A binder for this site on a SnoaL-like domain-containing protein from Actinomycetes faces a surface of mixed chemistry. Leucine, isoleucine, valine and proline offer nonpolar patches, but charged and polar groups lie among them, and these are costly to strip of water unless they gain a partner. The candidate is a helical minibinder of 90 residues. Every structure and effect on binding described here is a computed estimate, presumably reasonable but never measured.

Target sequence: MTDERTAGAGVSVQDLARLEAIKRLKYRYWRACDTKDPAGVRACFVRAGADIDFGPLGRFDADGLVRVFETIALSRHEGRHRILDMHHGMMPDLTVHGPTEAGGRWTLRFTQLDLLAGTQTLSAIEYDDDYVVEDGEWRMRKSHARTLWSLTQPLSPDAVITDNLP

Starting binder: IDDEELQEIIEELFEMLARNPEQAIELLKDYLEIFDEEGDDKAFKGLMELARVAKFMVRQMLDEEKRRKLLRELRKAEKVVRRFKRRRKR

Modelled complex:
């Protein structure tokens, strides 16, 4: 690259575009989780060699994570989804290392309902990720999640739960 | 064991973890032992993954005494996993 435009503070225009693409990748991942889309989840990781460590949930390659996701997120009870998830990721601190490599950290506010167990859980989570370009697309090569704290409460027997997922 | 039968076992155990976690963990350990002895590595690894899910779920339980008891039972299943790993090194 012989000419690189600067967007202030020494950050190139190309790196800003890469950062935006990486943020969109992570948002696609969380949306795939929340919409119960295993193929969408799988597509966010490299084809081979993903290093995934979600703490108490365990270590995985991407296929292993998808199997666990299918067991939990797709679970049904009496015709309804057993598990309802919402991921709100925030506060990215990302660095582009080169045209095809980047990494950084996120915080996550994660909410889960388990309608069979009758609980709601709020978790504060940090991610430590690596990203690469594979087949022209940014993908996660490493994703390490660490739960900072978690609060589980019973659902009231009087709670009204609506589920408009397909 | 074929993939459909294994998936049915996993789904049944995951449901049972919410209703009768003590029995679910005991059955999980028993399945791990059976598949280890039969040399069914694919089935064993599937149950290993479920054991990690079970530990995650148990850690979120509200009853502290029950949570501690169930984590102790899960450590018994972890011993089966360690035996499996040792056998694969031979």
């Amino acid at each position: 690259m012989t000419d690189e435009r600067t967007a202030g503070a020494g950050v190139s225009v190309q790196d800003l575009a890469r950062l935006e693409a990486i943020k969109r990748l992570k948002y696609r991942y969380w949306r795939a989780c929340d919409t119960k889309d295993p193929a969408g989840v799988r597509a966010c990781f490299v084809r081979a060699g993903a290093d995934i460590d979600f703490g108490p949930l365990g270590r995985f390659d991407a296929d292993g994570l998808v199997r666990v996701f299918e067991t939990i997120a797709l679970s049904r009870h009496e015709g309804r989804h057993r598990i309802l998830d919402m991921h709100h990721g925030m506060m990215p601190d990302l660095t582009v290392h080169g045209p095809t490599e980047a990494g950084g950290r996120w915080t996550l506010r994660f909410t889960q309902l388990d309608l069979l167990a009758g609980t709601q859980t709020l978790s504060a989570i940090e991610y430590d990720d690596d990203y690469v370009v594979e087949d022209g697309e940014w993908r996660m090569r490493k994703s390490h999640a660490r739960t900072l704290w978690s609060l589980t409460q019973p659902l009231s027997p009087d709670a009204v739960i609506t589920d408009n997922l397909p | 064991i074929d993939d459909e039968e294994l998936q049915e076992i996993i789904e049944e155990l995951f449901e049972m973890l919410a209703r009768n976690p003590e029995q679910a963990i005991e059955l999980l350990k028993d399945y791990l032992e059976i598949f280890d002895e039969e040399g069914d590595d694919k089935a064993f690894k599937g149950l290993m993954e479920l054991a990690r899910v079970a530990k995650f779920m148990v850690r979120q339980m509200l009853d502290e005494e029950k949570r501690r008891k169930l984590l102790r039972e899960l450590r018994k299943a972890e011993k089966v996993v360690r035996r499996f790993k040792r056998r694969r090194k031979r």

On the binder's first helix, Phe14 lies against the target's Thr71, Ile72, Ser75 and Arg82, with a backbone hydrogen bond to that arginine. Ala18 meets target Leu116 and Ala117, and Arg19 hydrogen-bonds to target His77. On the third helix, Glu49 forms a salt bridge with target Arg67, Val53 touches target Ile72, and Phe56 rests on target Pro56 and Leu57. Binder Arg52 and Gln60 hydrogen-bond to the target's Arg59 backbone and Thr121, respectively. Each mutant is compared with the template, the best design so far, which is initially this starting binder.

Following the introduction of tryptophan in place of Phe56 and glutamine in place of Arg59, the complex shows essentially unchanged predicted binding. Both positions lie on the binder's third helix. The larger ring keeps target Leu57 but loses target Pro56, while glutamine only grazes that proline, as arginine did. Neither replacement is kept.

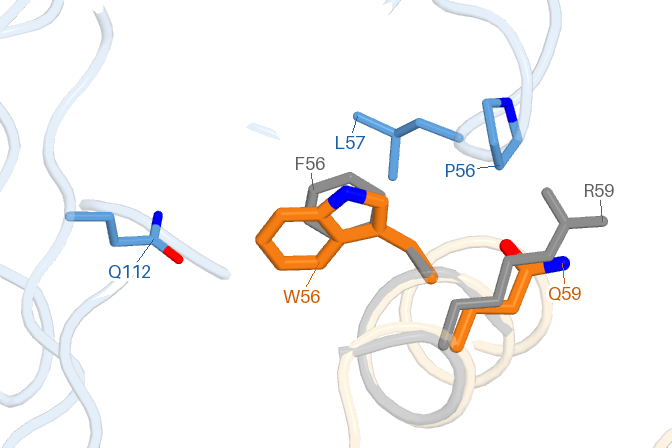
Tryptophan in place of Phe56 and glutamine in place of Arg59 near target Pro56, Leu57 and Gln112, with old side chains gray, new ones orange and target residues blue. Throughout, dashed lines are the polar contacts of just the one model drawn; the text counts only contacts that most of the models share.

With lysine in place of Ala18 and tyrosine in place of binder Arg59, predicted binding is greatly reduced, and the mutant is dropped. No reliable bound arrangement emerges. A long, charged lysine may fit poorly where alanine's methyl group meets target Leu116 and Ala117, but the tyrosine could also be responsible.

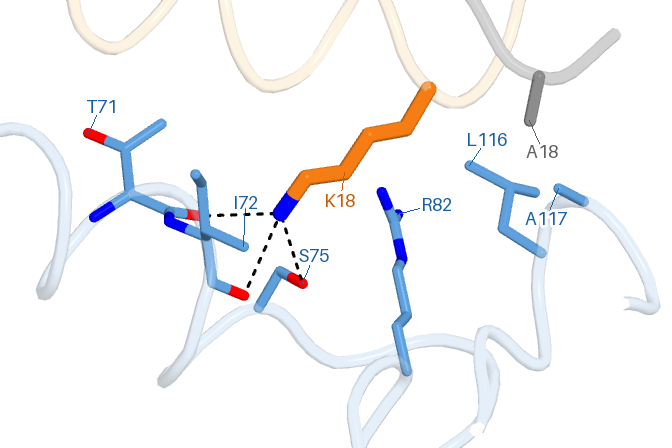
Lysine in place of Ala18, with target Ile72, Arg82, Leu116 and Ala117 among the residues shown.

For phenylalanine in place of Glu78, the forecast is binding unaffected. Neither side chain at this position on the binder's fourth helix makes lasting contact with the target, so the added nonpolar surface presumably has nothing to cover. The template stands.

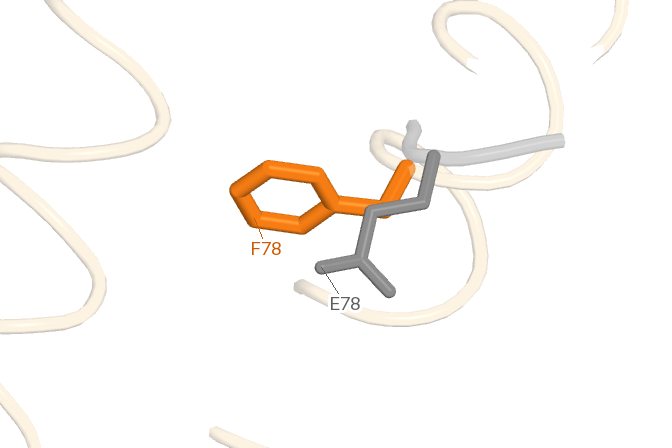
Phenylalanine in place of Glu78, with no target residue near enough to be drawn.

With tyrosine in place of Phe14 and glutamate in place of Met57, the binder is predicted to roughly match the template, which is retained. Tyrosine preserves the packing and backbone hydrogen bond of phenylalanine, suggesting room for a hydroxyl group. On the third helix, methionine only brushes target Arg82, whereas glutamate brings its negative charge near target Asp114. Binder Arg19 also loses its bond to target His77. Small gains and losses could be cancelling.

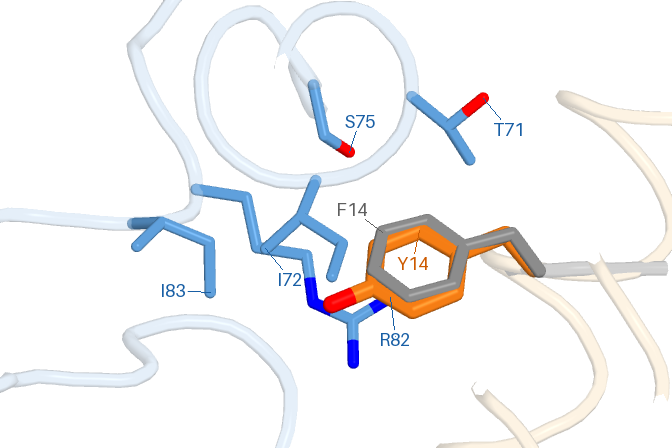
Tyrosine in place of Phe14 beside target Thr71, Ile72, Ser75 and Arg82.

In the mutant with leucine in place of Met57, interaction with the target is expected to be disfavoured, and methionine stays. The complex cannot be placed with confidence, and methionine's slight contact with target Arg82 does not explain why. Since glutamate is tolerated here alongside Tyr14, leucine's branched, nonpolar bulk may be awkward near target Arg82 and Asp114.

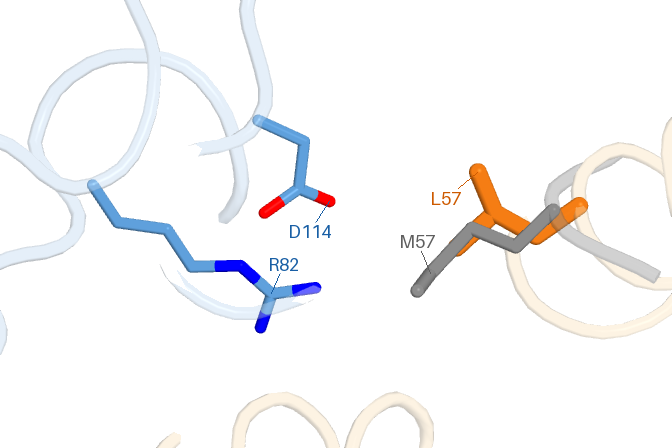
Leucine in place of Met57 near target Arg82 and Asp114.

Following the introduction of methionine in place of Leu62, modelled binding is about the same. Leucine, in a binder loop, lies along target Thr152, Gln153 and Pro154, while methionine keeps only the proline. A nonpolar contact with that ring may be enough at this position. Leucine is retained.

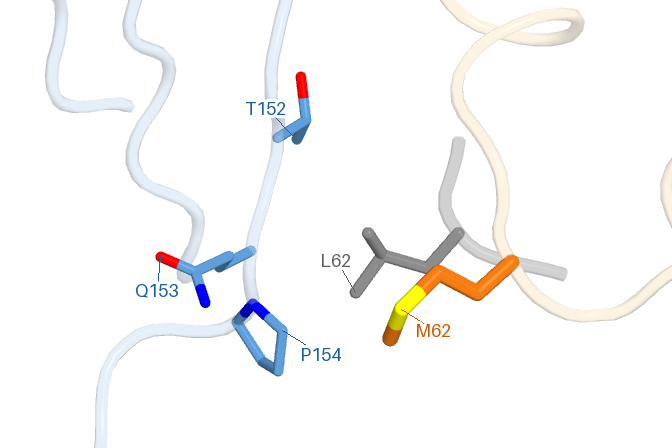
Methionine in place of Leu62 beside target Thr152, Gln153 and Pro154.

With leucine in place of Arg19 and glutamate in place of Gln60, binding is predicted to be reduced, and neither is adopted. The bound position becomes uncertain. Leucine's side chain cannot reproduce the hydrogen bond to target His77, and glutamate substitutes a charged acceptor for the amide that bonds to target Thr121. The His77 bond lapsed without evident cost in the Tyr14 mutant, so its loss is an incomplete explanation.

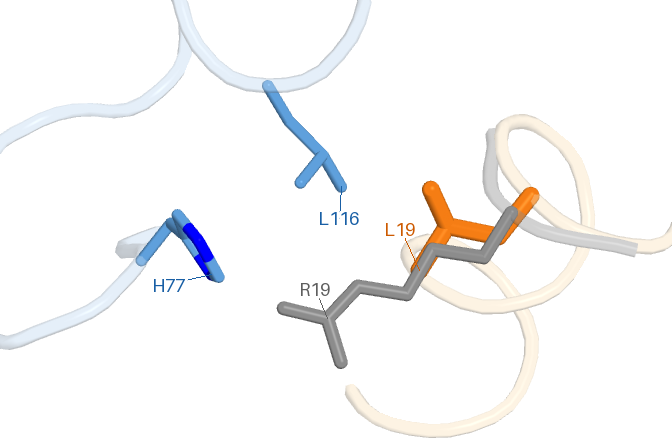
Leucine in place of Arg19 near target His77 and Leu116.

For serine in place of Ala18 together with glutamate in place of Gln60, the prediction is much poorer binding, and the template is unchanged. Again there is no dependable model of the complex. Serine would put a hydroxyl against the nonpolar target Leu116 and Ala117. Glu60 is common to this mutant and the previous one, which casts suspicion on it, but neither replacement is tested alone.

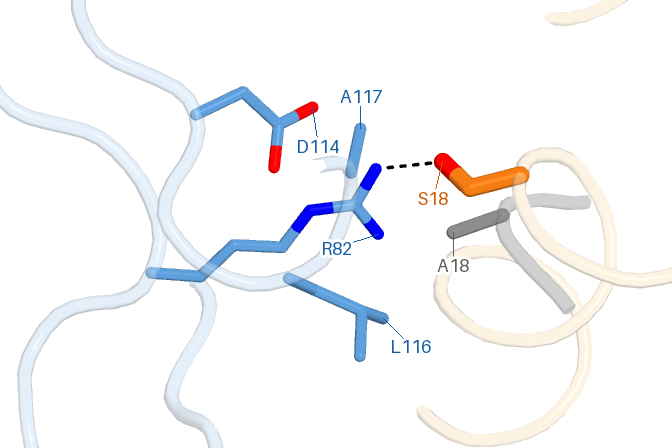
Serine in place of Ala18 near target Arg82, Asp114, Leu116 and Ala117.

With arginine in place of Gly46, the binder is predicted to outbind the template. Glycine, on the third helix, makes no steady contact, whereas arginine packs against target Arg67 despite their shared positive charge. Flat guanidinium groups can stack, and the nearby binder Glu49 may offset the repulsion. Arginine also favours a helix more than glycine does, which could contribute. This mutant becomes the template.

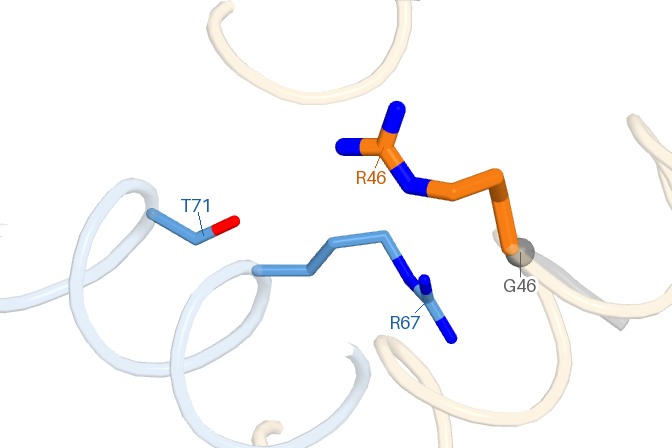
Arginine in place of Gly46 beside target Arg67 and Thr71.

In the mutant with arginine in place of Lys55, the computed interaction is essentially unaffected. This third-helix replacement conserves the positive charge, and neither side chain engages the target steadily. It is not carried forward.

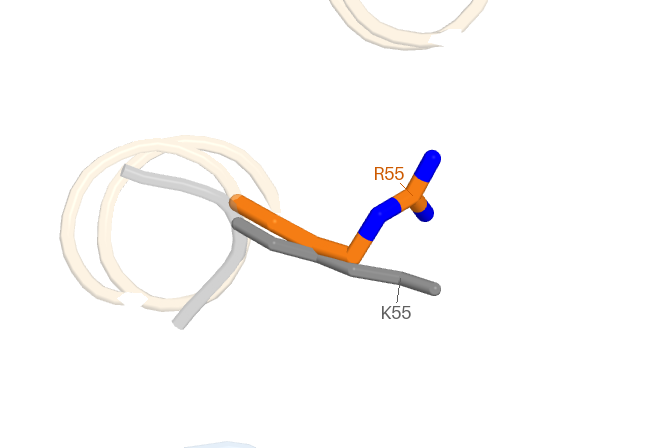
Arginine in place of Lys55, with no target residue close enough to appear.

Following the combination of arginine in place of Lys55 with tryptophan in place of Phe56, predicted binding is again about level. Arg55 finds no stable partner, and tryptophan once more holds target Leu57 while giving up target Pro56. The template keeps its original pair.

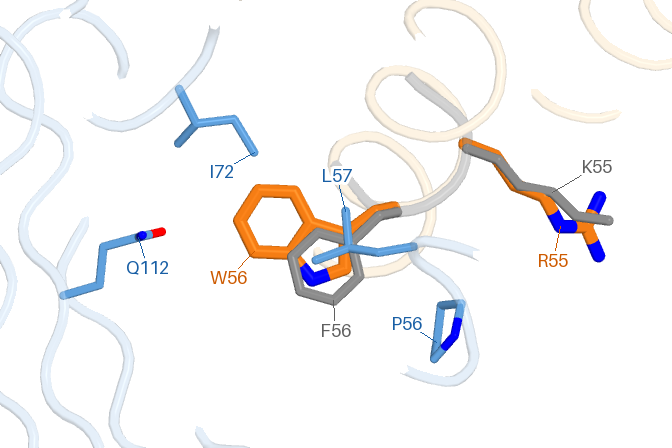
Tryptophan in place of Phe56 and arginine in place of Lys55, with target Pro56, Leu57, Ile72 and Gln112.

With methionine in place of Val53, binding is expected to be maintained. In the template, this third-helix valine packs against target Val68 and Ile72, and the longer methionine reaches Thr71 as well. Valine apparently covers the useful nonpolar surface already, and it stays.

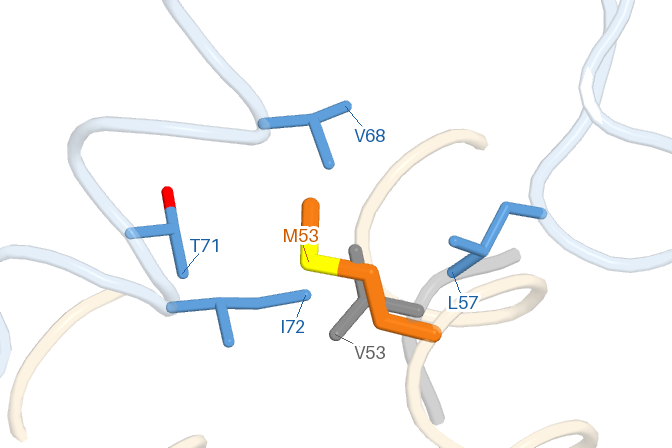
Methionine in place of Val53 among target Leu57, Val68, Thr71 and Ile72.

For aspartate in place of Glu49, the forecast is poorer binding. The salt bridge to target Arg67 survives and a contact with target Val68 appears, so the contacts alone do not account for the decline. Aspartate is shorter by a methylene group and less suited to helices, and it may hold the bridge in a less favourable geometry. Glutamate is kept.

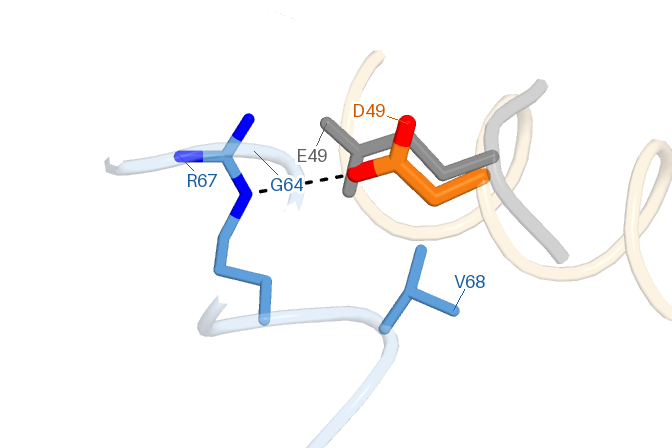
Aspartate in place of Glu49 near target Gly64, Arg67 and Val68.

With glycine in place of Arg52 and arginine in place of Lys55, the binder is predicted to outbind the template by a wide margin. In the template, Arg52 only skims the target from Pro56 to Arg59, and glycine retains a faint contact with target Pro56 and Leu57. Arg55 now packs on that proline and hydrogen-bonds to its backbone. Because Arg55 alone made no difference, removing the bulky side chain a helical turn away plausibly lets it reach the target. Gly52 is not tested alone, so its own share is unknown. Both replacements enter the template.

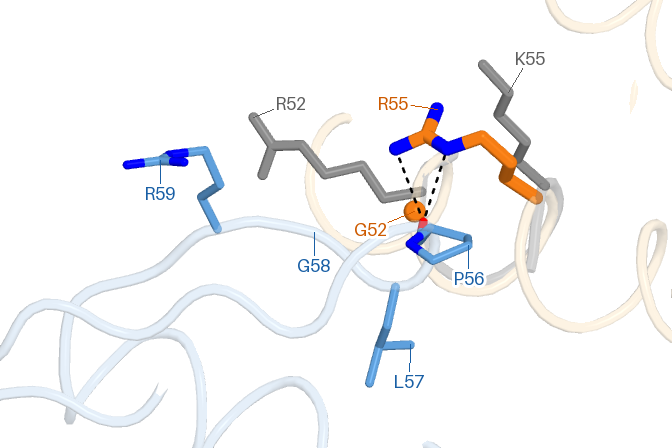
Glycine in place of Arg52 and arginine in place of Lys55 beside target Pro56, Leu57, Gly58 and Arg59.

In the mutant with tryptophan in place of Phe56, made on this new template, the modelled interaction is about equally favourable. Phenylalanine here packs on target Leu57, while tryptophan also reaches Ile72 and Gln112. Binder Lys45 comes near the like-charged target Arg67, possibly offsetting the broader contact. Phenylalanine remains.

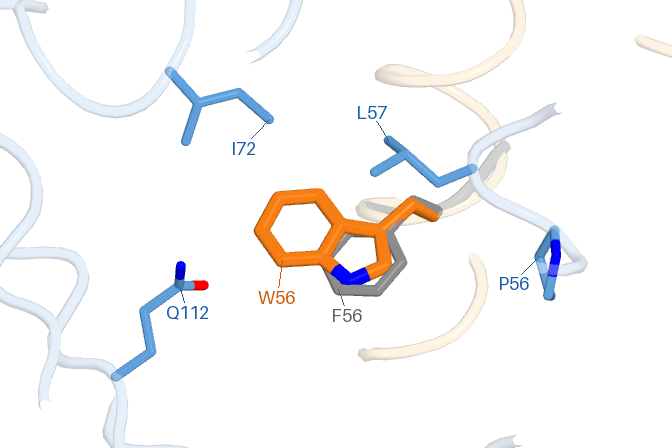
Tryptophan in place of Phe56 with target Pro56, Leu57, Ile72 and Gln112.

The best design therefore carries Arg46, Gly52 and Arg55. Its interface is modelled with confidence, and its predicted binding is far better than that of the starting binder.

Final binder: IDDEELQEIIEELFEMLARNPEQAIELLKDYLEIFDEEGDDKAFKRLMELAGVARFMVRQMLDEEKRRKLLRELRKAEKVVRRFKRRRKR

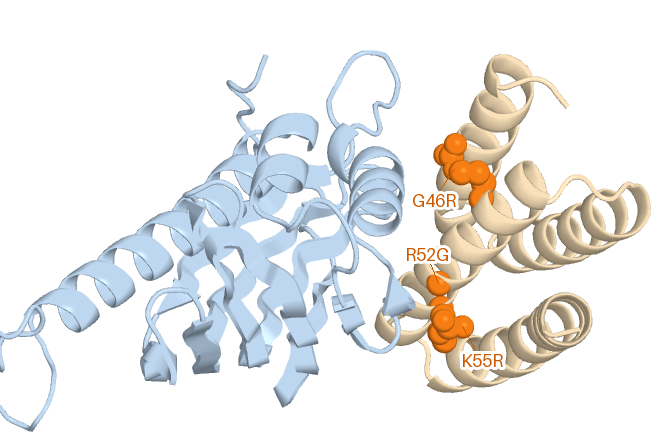
The whole final complex, with the target pale blue, the binder pale orange and the side chains that differ from the start as orange spheres.

The predictions favour a binder that covers this target's nonpolar patches and pairs with the polar groups beside them. The packing comes from an aromatic ring at binder position 14 against target Thr71, Ile72, Ser75 and Arg82, alanine at 18 against Leu116 and Ala117, valine or methionine at 53 against Ile72, an aromatic ring at 56 against Leu57, and leucine or methionine at 62 against Pro154. Larger side chains at 14, 53 and 56 bring no evident gain. Target Arg67 is best served by glutamate at binder position 49 and arginine at 46, and target Pro56 by arginine at 55 together with glycine at 52.

The predictions argue against aspartate at binder position 49 and leucine at 57. They also counsel caution with lysine or serine at 18, leucine at 19, tyrosine at 59 and glutamate at 60, although the evidence against each of these comes only from paired replacements.